# Designing a minibinder against a type III secretion system chaperone from Succinimonas

Target sequence: MLTLEKTNELLKAVGDQTLELDENNCCEIGLTDGDLIINVRFVPEDGRLLIAAVIGEIPDSSPMAALHLLGELMKANFMWDVTSGNTLSMADDTRIVLQSCYTDASEKPFSEFLLNYAESCEYLTAWYADLRNEVLQNFTEEEELNEDDVYVPDDDEEPEEYSLENAGADLKGQMLLA

Starting minibinder: SSEEIKARRLELFAQLRAYFAELRELWKQPNPDQEAIAEVRAKIQSVLEQLKQLRQEAGNPEDLLEDIYSVNQN

Predicted starting complex, target first:
Amino acid sequence: MLTLEKTNELLKAVGDQTLELDENNCCEIGLTDGDLIINVRFVPEDGRLLIAAVIGEIPDSSPMAALHLLGELMKANFMWDVTSGNTLSMADDTRIVLQSCYTDASEKPFSEFLLNYAESCEYLTAWYADLRNEVLQNFTEEEELNEDDVYVPDDDEEPEEYSLENAGADLKGQMLLA
Amino acid sequence: SSEEIKARRLELFAQLRAYFAELRELWKQPNPDQEAIAEVRAKIQSVLEQLKQLRQEAGNPEDLLEDIYSVNQN
Repeated sequence: MLTLEKTNELLKAVGDQTLELDENNCCEIGLTDGDLIINVRFVPEDGRLLIAAVIGEIPDSSPMAALHLLGELMKANFMWDVTSGNTLSMADDTRIVLQSCYTDASEKPFSEFLLNYAESCEYLTAWYADLRNEVLQNFTEEEELNEDDVYVPDDDEEPEEYSLENAGADLKGQMLLA
Repeated sequence: SSEEIKARRLELFAQLRAYFAELRELWKQPNPDQEAIAEVRAKIQSVLEQLKQLRQEAGNPEDLLEDIYSVNQN
């Protein structure tokens, strides 16, 4: 079982002496100058680290595209092959996250675990962005073809005015509730 | 040797990142070239297979993390 002290030793070994858990047993690791943010939570009851990073977001512009993307994300989790043993999830909002766990029972050193996790995040971020672009292109074309059959009054609606305002709790906050 | 394996992994990661960037640029075009996208996807899969094979043959050096990623505090 990992301890708080051992966890801080593992973090400092992969980073520098300033990398340590905060008062909530959480830490953010920035990789590649912050292009990838890995969230860590130490769970003292279990002696384990919960690991999460955002790899994308579900679009709000097309419900059919969102449904299709969620289906593909579920297929990508199948037997953990595409995810390299990690799990794709949707947070308590529309953010898609890759989740993992590290313990003393892990066969790999933390540095190798983190390398493999970061590689998976980088690949899945690019993979999801590519998939998302293709799906949005397909459903945007389909929706345009159907537009001539449906009249919708234009009220000067600004649907994206709230897109980031209520981005809610950060991923760290959601990990604390788990 | 361990140094040759590490150098090969770094080279493959550099190729992978270049293909990701190429794919992203293709999607920025007003009418993305689907044949070009498919070709870049195939190159990405080829690099991923080479990385998988290298890991199976030689494992991963523990210090490779610092060579591929800059690890920073939050």

Every structure and outcome here comes from computation, with no binding measured.

## The first helix and the tail

Trial 1 makes L16M in the binder's first helix, where leucine has no steady target contact. The design ranks better and becomes the parent, our running best. M16 packs against the target's Y123, probably because methionine's longer, flexible chain can reach the ring.

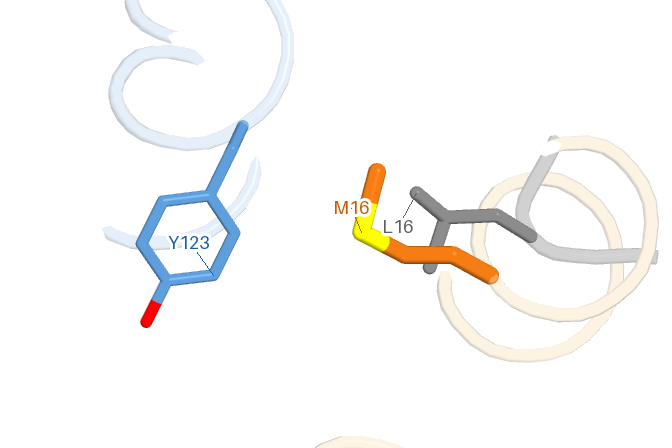
L16M beside target Y123, with the old side chain gray, the new one orange and target residues blue. Here and below, any dashes link polar atoms that lie close in one sampled model; the description keeps to bonds found in a majority of the models.

Trial 2 combines L23H, W27R, P32Y and Q73Y. On the target, L23 packs against D130, while W27 hydrogen-bonds to D130 and rests on N133 and E134. P32 grazes Q137, and Q73, in the binder's tail, lies against T18 and L19. Predicted affinity decreases sharply. The pose shifts: H23 and Y32 find no steady partners, Y73 meets target G15 and L19, and R27 lands near the like-charged target K75. Losing the tryptophan may matter, but we cannot single it out.

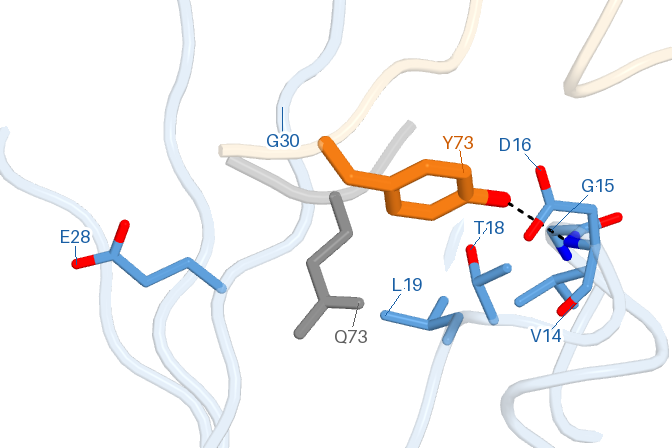
Q73Y with target G15, T18 and L19.

Trial 3 is Y69F, in the binder's short strand. The tyrosine packs against target L31, L115, A118 and E119, hydrogen-bonding to E122 and the A118 backbone. The calculation strongly disfavors the change and yields no reliable pose. Since only a hydroxyl is removed, its hydrogen bonds probably help anchor this arrangement.

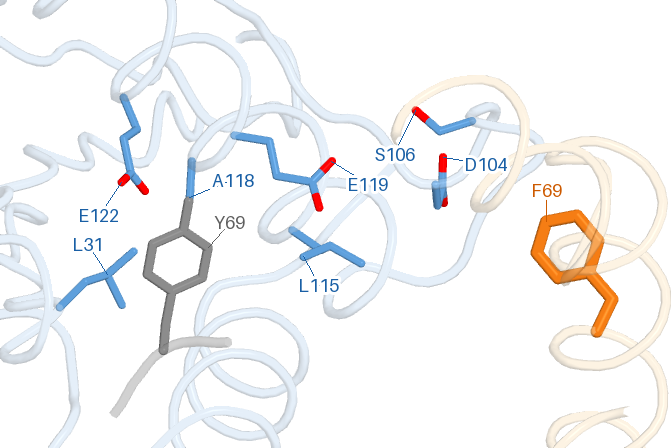
Y69F overlaid on the parent's pose, near target L31, A118 and E122.

Trial 4 tests N60H in the loop after the second helix, where asparagine hydrogen-bonds to target E112 and N116. This is predicted to be very damaging, leaving the binder's placement uncertain. A bulkier ring may be unable to reproduce the amide's bonding geometry.

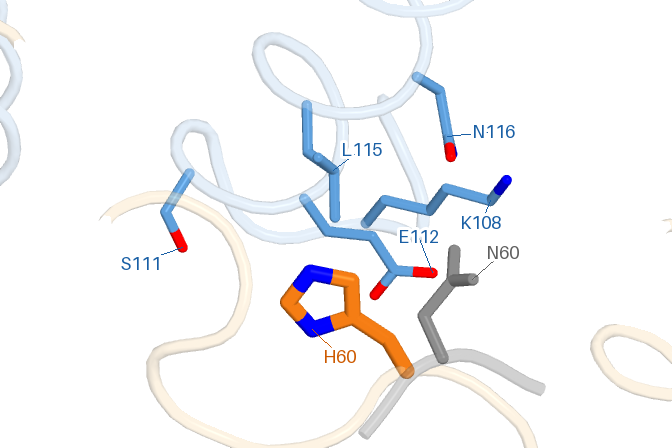
N60H with target E112 and N116.

## The second helix and the strand

Trial 5 brings together L48F, Y69F and S70K. L48 rests on target Y123, Y69 makes the hydrogen bonds just described, and S70 pairs its backbone with target T32. The design ranks far worse, with no dependable pose. Y69F did this alone, so we learn little about its companions.

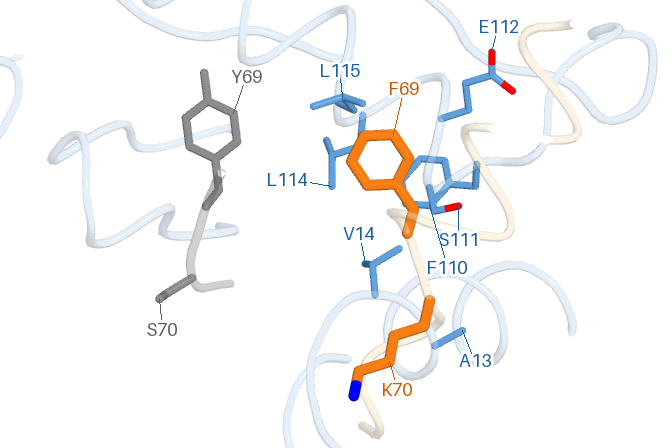
Y69F and S70K overlaid on the parent's pose, near target V14, L114 and L115.

In trial 6, R41H replaces a second-helix arginine that forms salt bridges with target D130 and E134. The modelled interaction gets much weaker. The binder moves, and H41 merely brushes target D81. Shorter and mostly uncharged, histidine is probably a poor partner for that acidic pair.

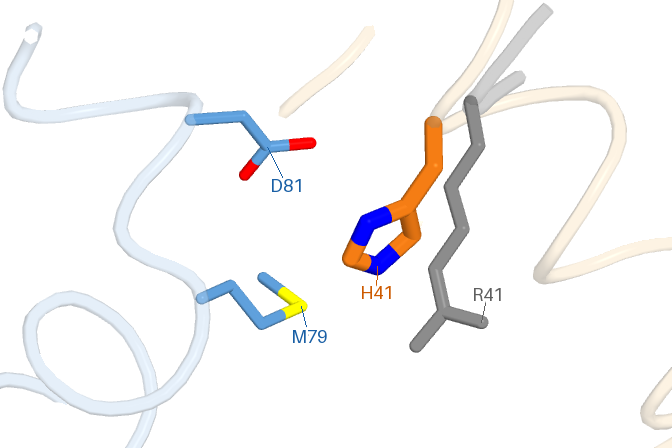
R41H near target M79 and D81, with the parent overlaid on the new pose.

Trial 7 groups F13L, L48F and Y69F. F13 packs against target E119 and E122, L48 against Y123, and Y69 again supplies its hydroxyl. The combination is heavily disfavored by the calculation, and no convincing pose emerges. The missing hydroxyl could once more be enough to explain it.

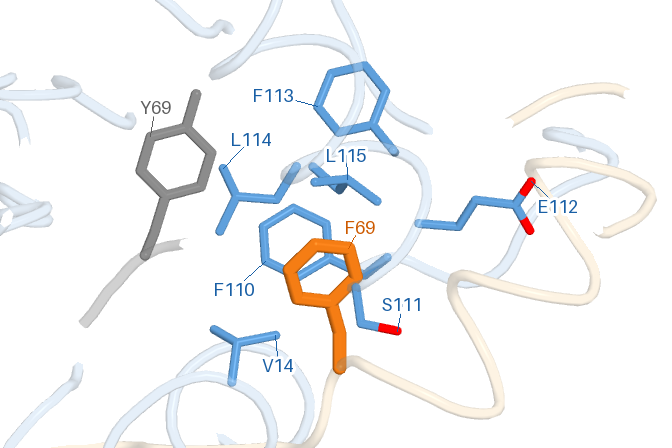
Y69F overlaid on the parent's pose, near target V14, S111 and L115.

Trial 8 pairs F13L with Q34R and I68V. F13 lies against target E119 and E122, whereas Q34 only skims Q137, and I68 skims L115 and E119. Predicted affinity increases, and all three mutations enter the parent. R34 hydrogen-bonds to target N138 and forms a salt bridge with E141, V68 packs against L115, and L13 keeps the E119 contact. A long, positive side chain plausibly suits this acidic stretch, though its contribution is not isolated.

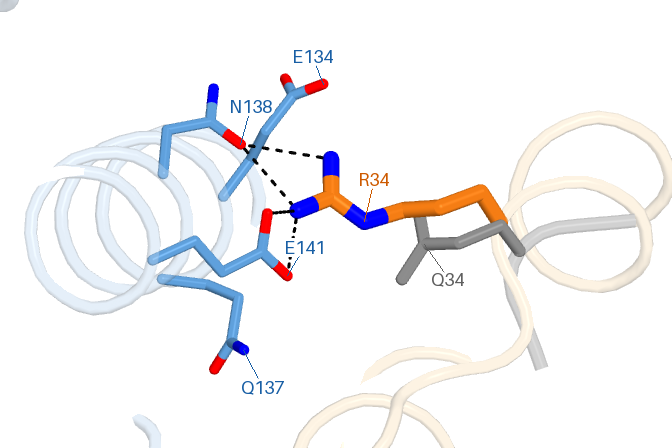
Q34R with target E134, Q137, N138 and E141.

Trial 9 makes R34M, S70F and Q73K. R34 holds target N138 and E141, S70 pairs with the T32 backbone, and Q73 lightly touches D16. The result ranks worse. In a shifted pose, F70 nestles among target V14, L31 and L114, and K73 pairs with the E28 backbone, but M34 has no steady partner. The new contacts may not repay the lost salt bridge and the displacement.

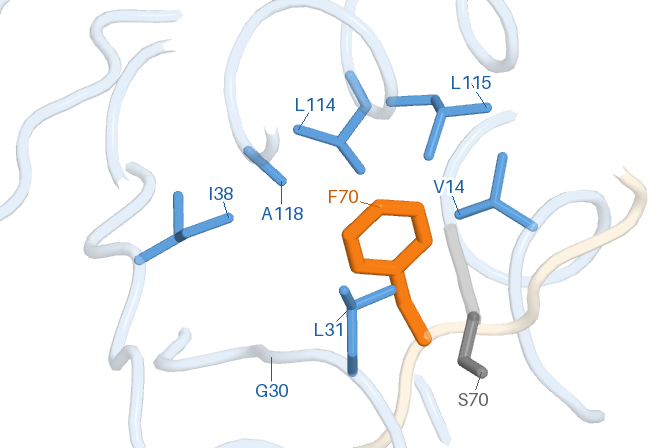
S70F with target V14, L31 and L114, with the parent overlaid on the new pose.

## Across both helices and the loops

Trial 10 introduces W27R, L48I, N60D and V71A. W27 hydrogen-bonds to target D130 and covers N133, E134 and Q137. L48 touches target Y123, V71 touches L31, and N60 now has no steady contact. The set is predicted to be severely damaging, and the complex cannot be modelled confidently. Both designs containing W27R fare badly, which suggests that the broad ring matters, although neither tests it alone.

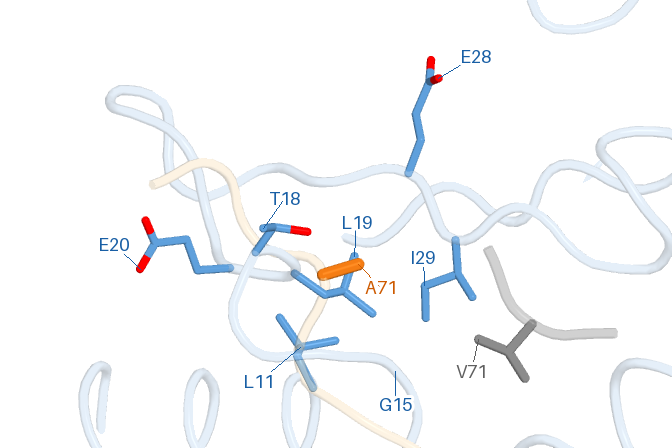
V71A overlaid on the parent's pose, near target T18, L19 and I29.

Trial 11 combines F20K, E66P and Y69F. F20 packs against target Y123, A126 and W127, E66 grazes V14, and Y69 hydrogen-bonds to E122 and the E119 backbone. Predicted affinity decreases steeply, with no trustworthy pose. Y69F is again a suspect, and proline could also constrain the loop.

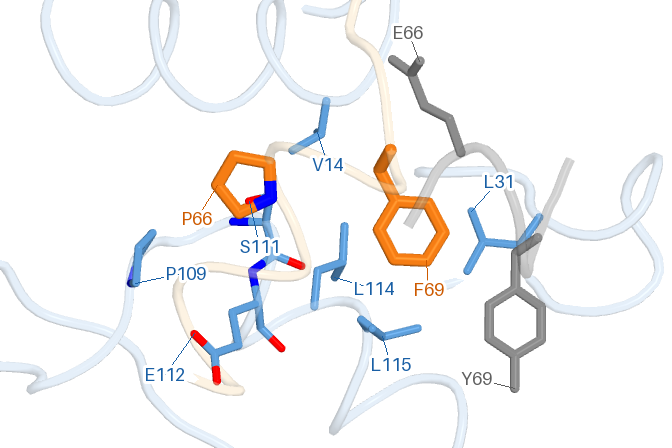
Y69F and E66P overlaid on the parent's pose, near target V14, L31 and L115.

Trial 12 makes F20K, I44L, L48F and S70K. F20 covers target Y123, A126 and W127, I44 only brushes Y123, L48 packs against it, and S70 pairs with T32. The combination is predicted to be advantageous and becomes the parent. The pose shifts, with L44 on target Y123 and A126, F48 on E119, S120 and Y123, K20 on A126, and K70 on L19. Binder Y69 leaves target L115 and A118 to pair with the G30 backbone.

Fuller packing from the second helix may compensate for the ring lost at position 20. Notice that three of these mutations appeared earlier alongside Y69F: a group's poor ranking need not condemn every member.

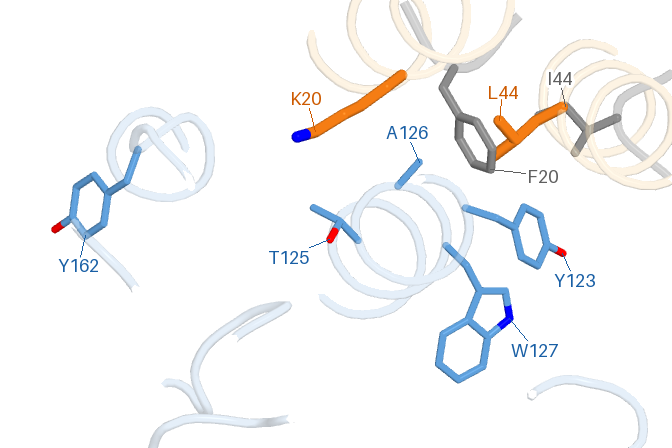
F20K and I44L with target Y123, A126 and W127.

## Along the target's strand

Trial 13 tries L64K, Y69E and Q73Y. L64 packs against target L115, Y69 lies along G30, L31 and T32, and Q73 just reaches E28. This design ranks far below the parent and has no reliable placement. Putting charges where a leucine and an aromatic ring packed is a plausible cause.

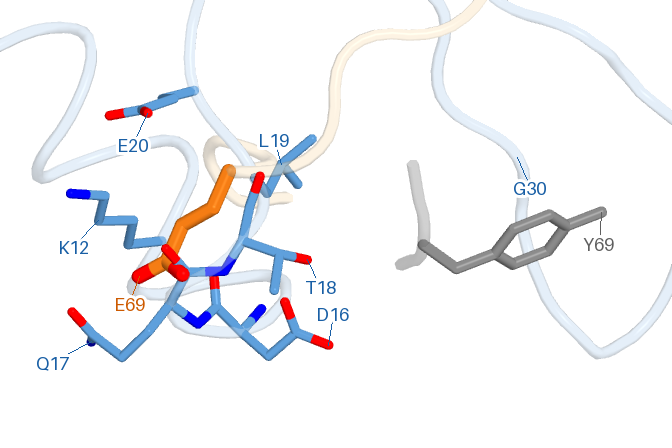
Y69E overlaid on the parent's pose, near target T18, L19 and G30.

Trial 14 consists of R9S, D67E and V71K. R9 forms salt bridges with target D33 and E119, D67 pairs with the T32 backbone, and V71 pairs with E28 while packing against I29 and I37. The modelled interaction gets far weaker. As the pose shifts, S9 loses contact, E67 keeps a hydrogen bond to target T32, and K71 moves to T18 and L19. Both the lost salt bridges and the disturbed strand pairing could contribute.

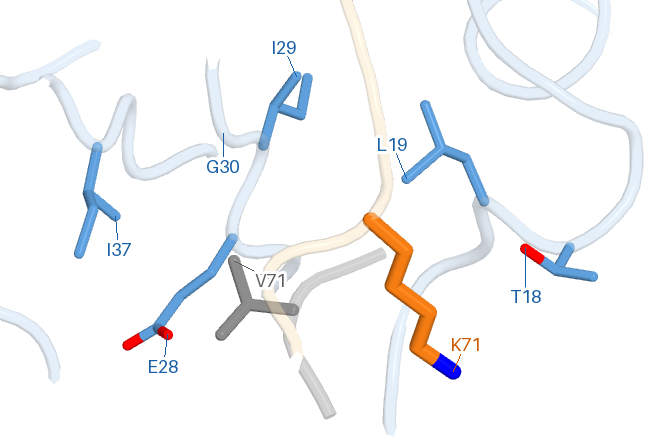
V71K with target T18, L19, E28, I29 and I37.

## The second helix's edges

Trial 15 is K52Q, at a lysine that only grazes target S84. The calculation strongly disfavors it, returning no confident arrangement. So faint a contact does not explain the result.

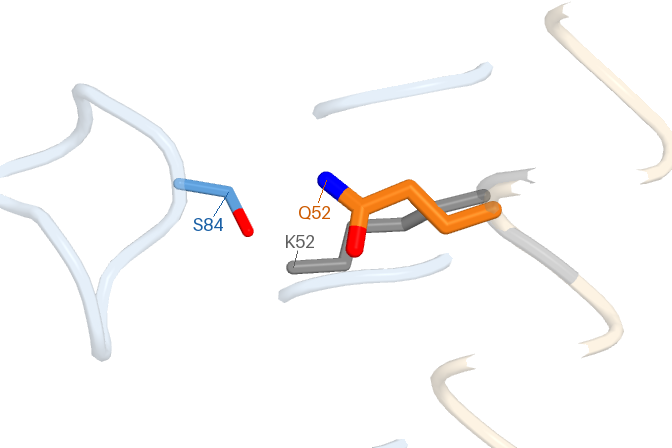
K52Q overlaid on the parent's pose, beside target S84.

Trial 16 makes I37R, where the binder's isoleucine lightly touches target D130. Predicted affinity decreases. R37 forms salt bridges with target D130 and E134, but binder R34 loses its own with E134 and E141, and binder P32 leaves Q137. With binder R41 already serving this acidic patch, another arginine probably competes with its neighbors.

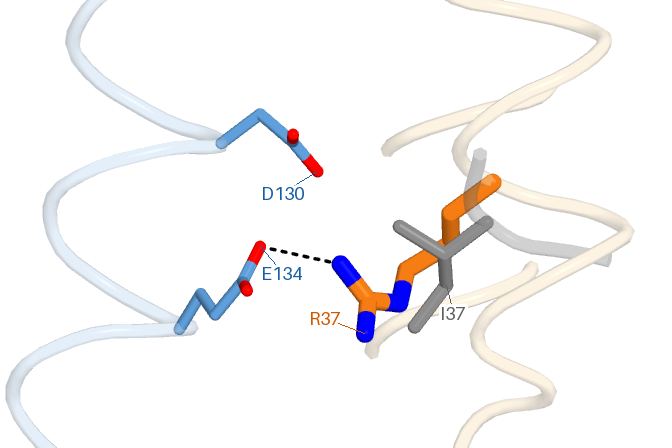
I37R with target D130 and E134.

## What this target wants

The best design comes from trial 12 and carries F13L, L16M, F20K, Q34R, I44L, L48F, I68V and S70K. It ranks far better than the start, with a confidently predicted interface.

Final sequence: SSEEIKARRLELLAQMRAYKAELRELWKQPNPDREAIAEVRAKLQSVFEQLKQLRQEAGNPEDLLEDVYKVNQN

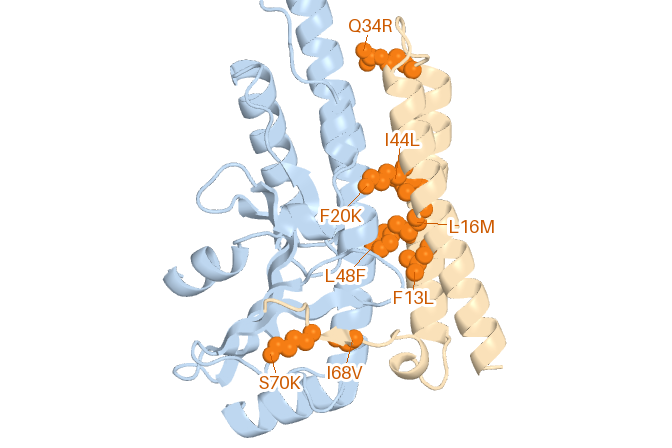
The final complex, with the target pale blue, the binder pale orange and side chains changed from the start as orange spheres.

The predictions favor long, positive side chains facing the target's acids: binder R41 at D130 and E134, R34 at E134 and E141, R9 at D33 and E119, R17 at E122, and R55 at E119. Among these, only R41 was changed alone. They also favor nonpolar packing around target Y123 from binder M16, L44 and F48, with W27 bonding to target D130.

In the favored pose, binder L64 and L65 cover target L115, while binder D67, Y69 and V71 pair their backbones with target T32, G30 and E28. Tyrosine is the preferred residue at 69, for its hydroxyl in the earlier pose and probably for its packing in the final one.

The calculations argue against histidine at binder positions 41 and 60, glutamine at 52, and an extra arginine at 37. More tentatively, since these changes came in groups, they discourage replacing W27 or putting charges at 64, 69 and 71.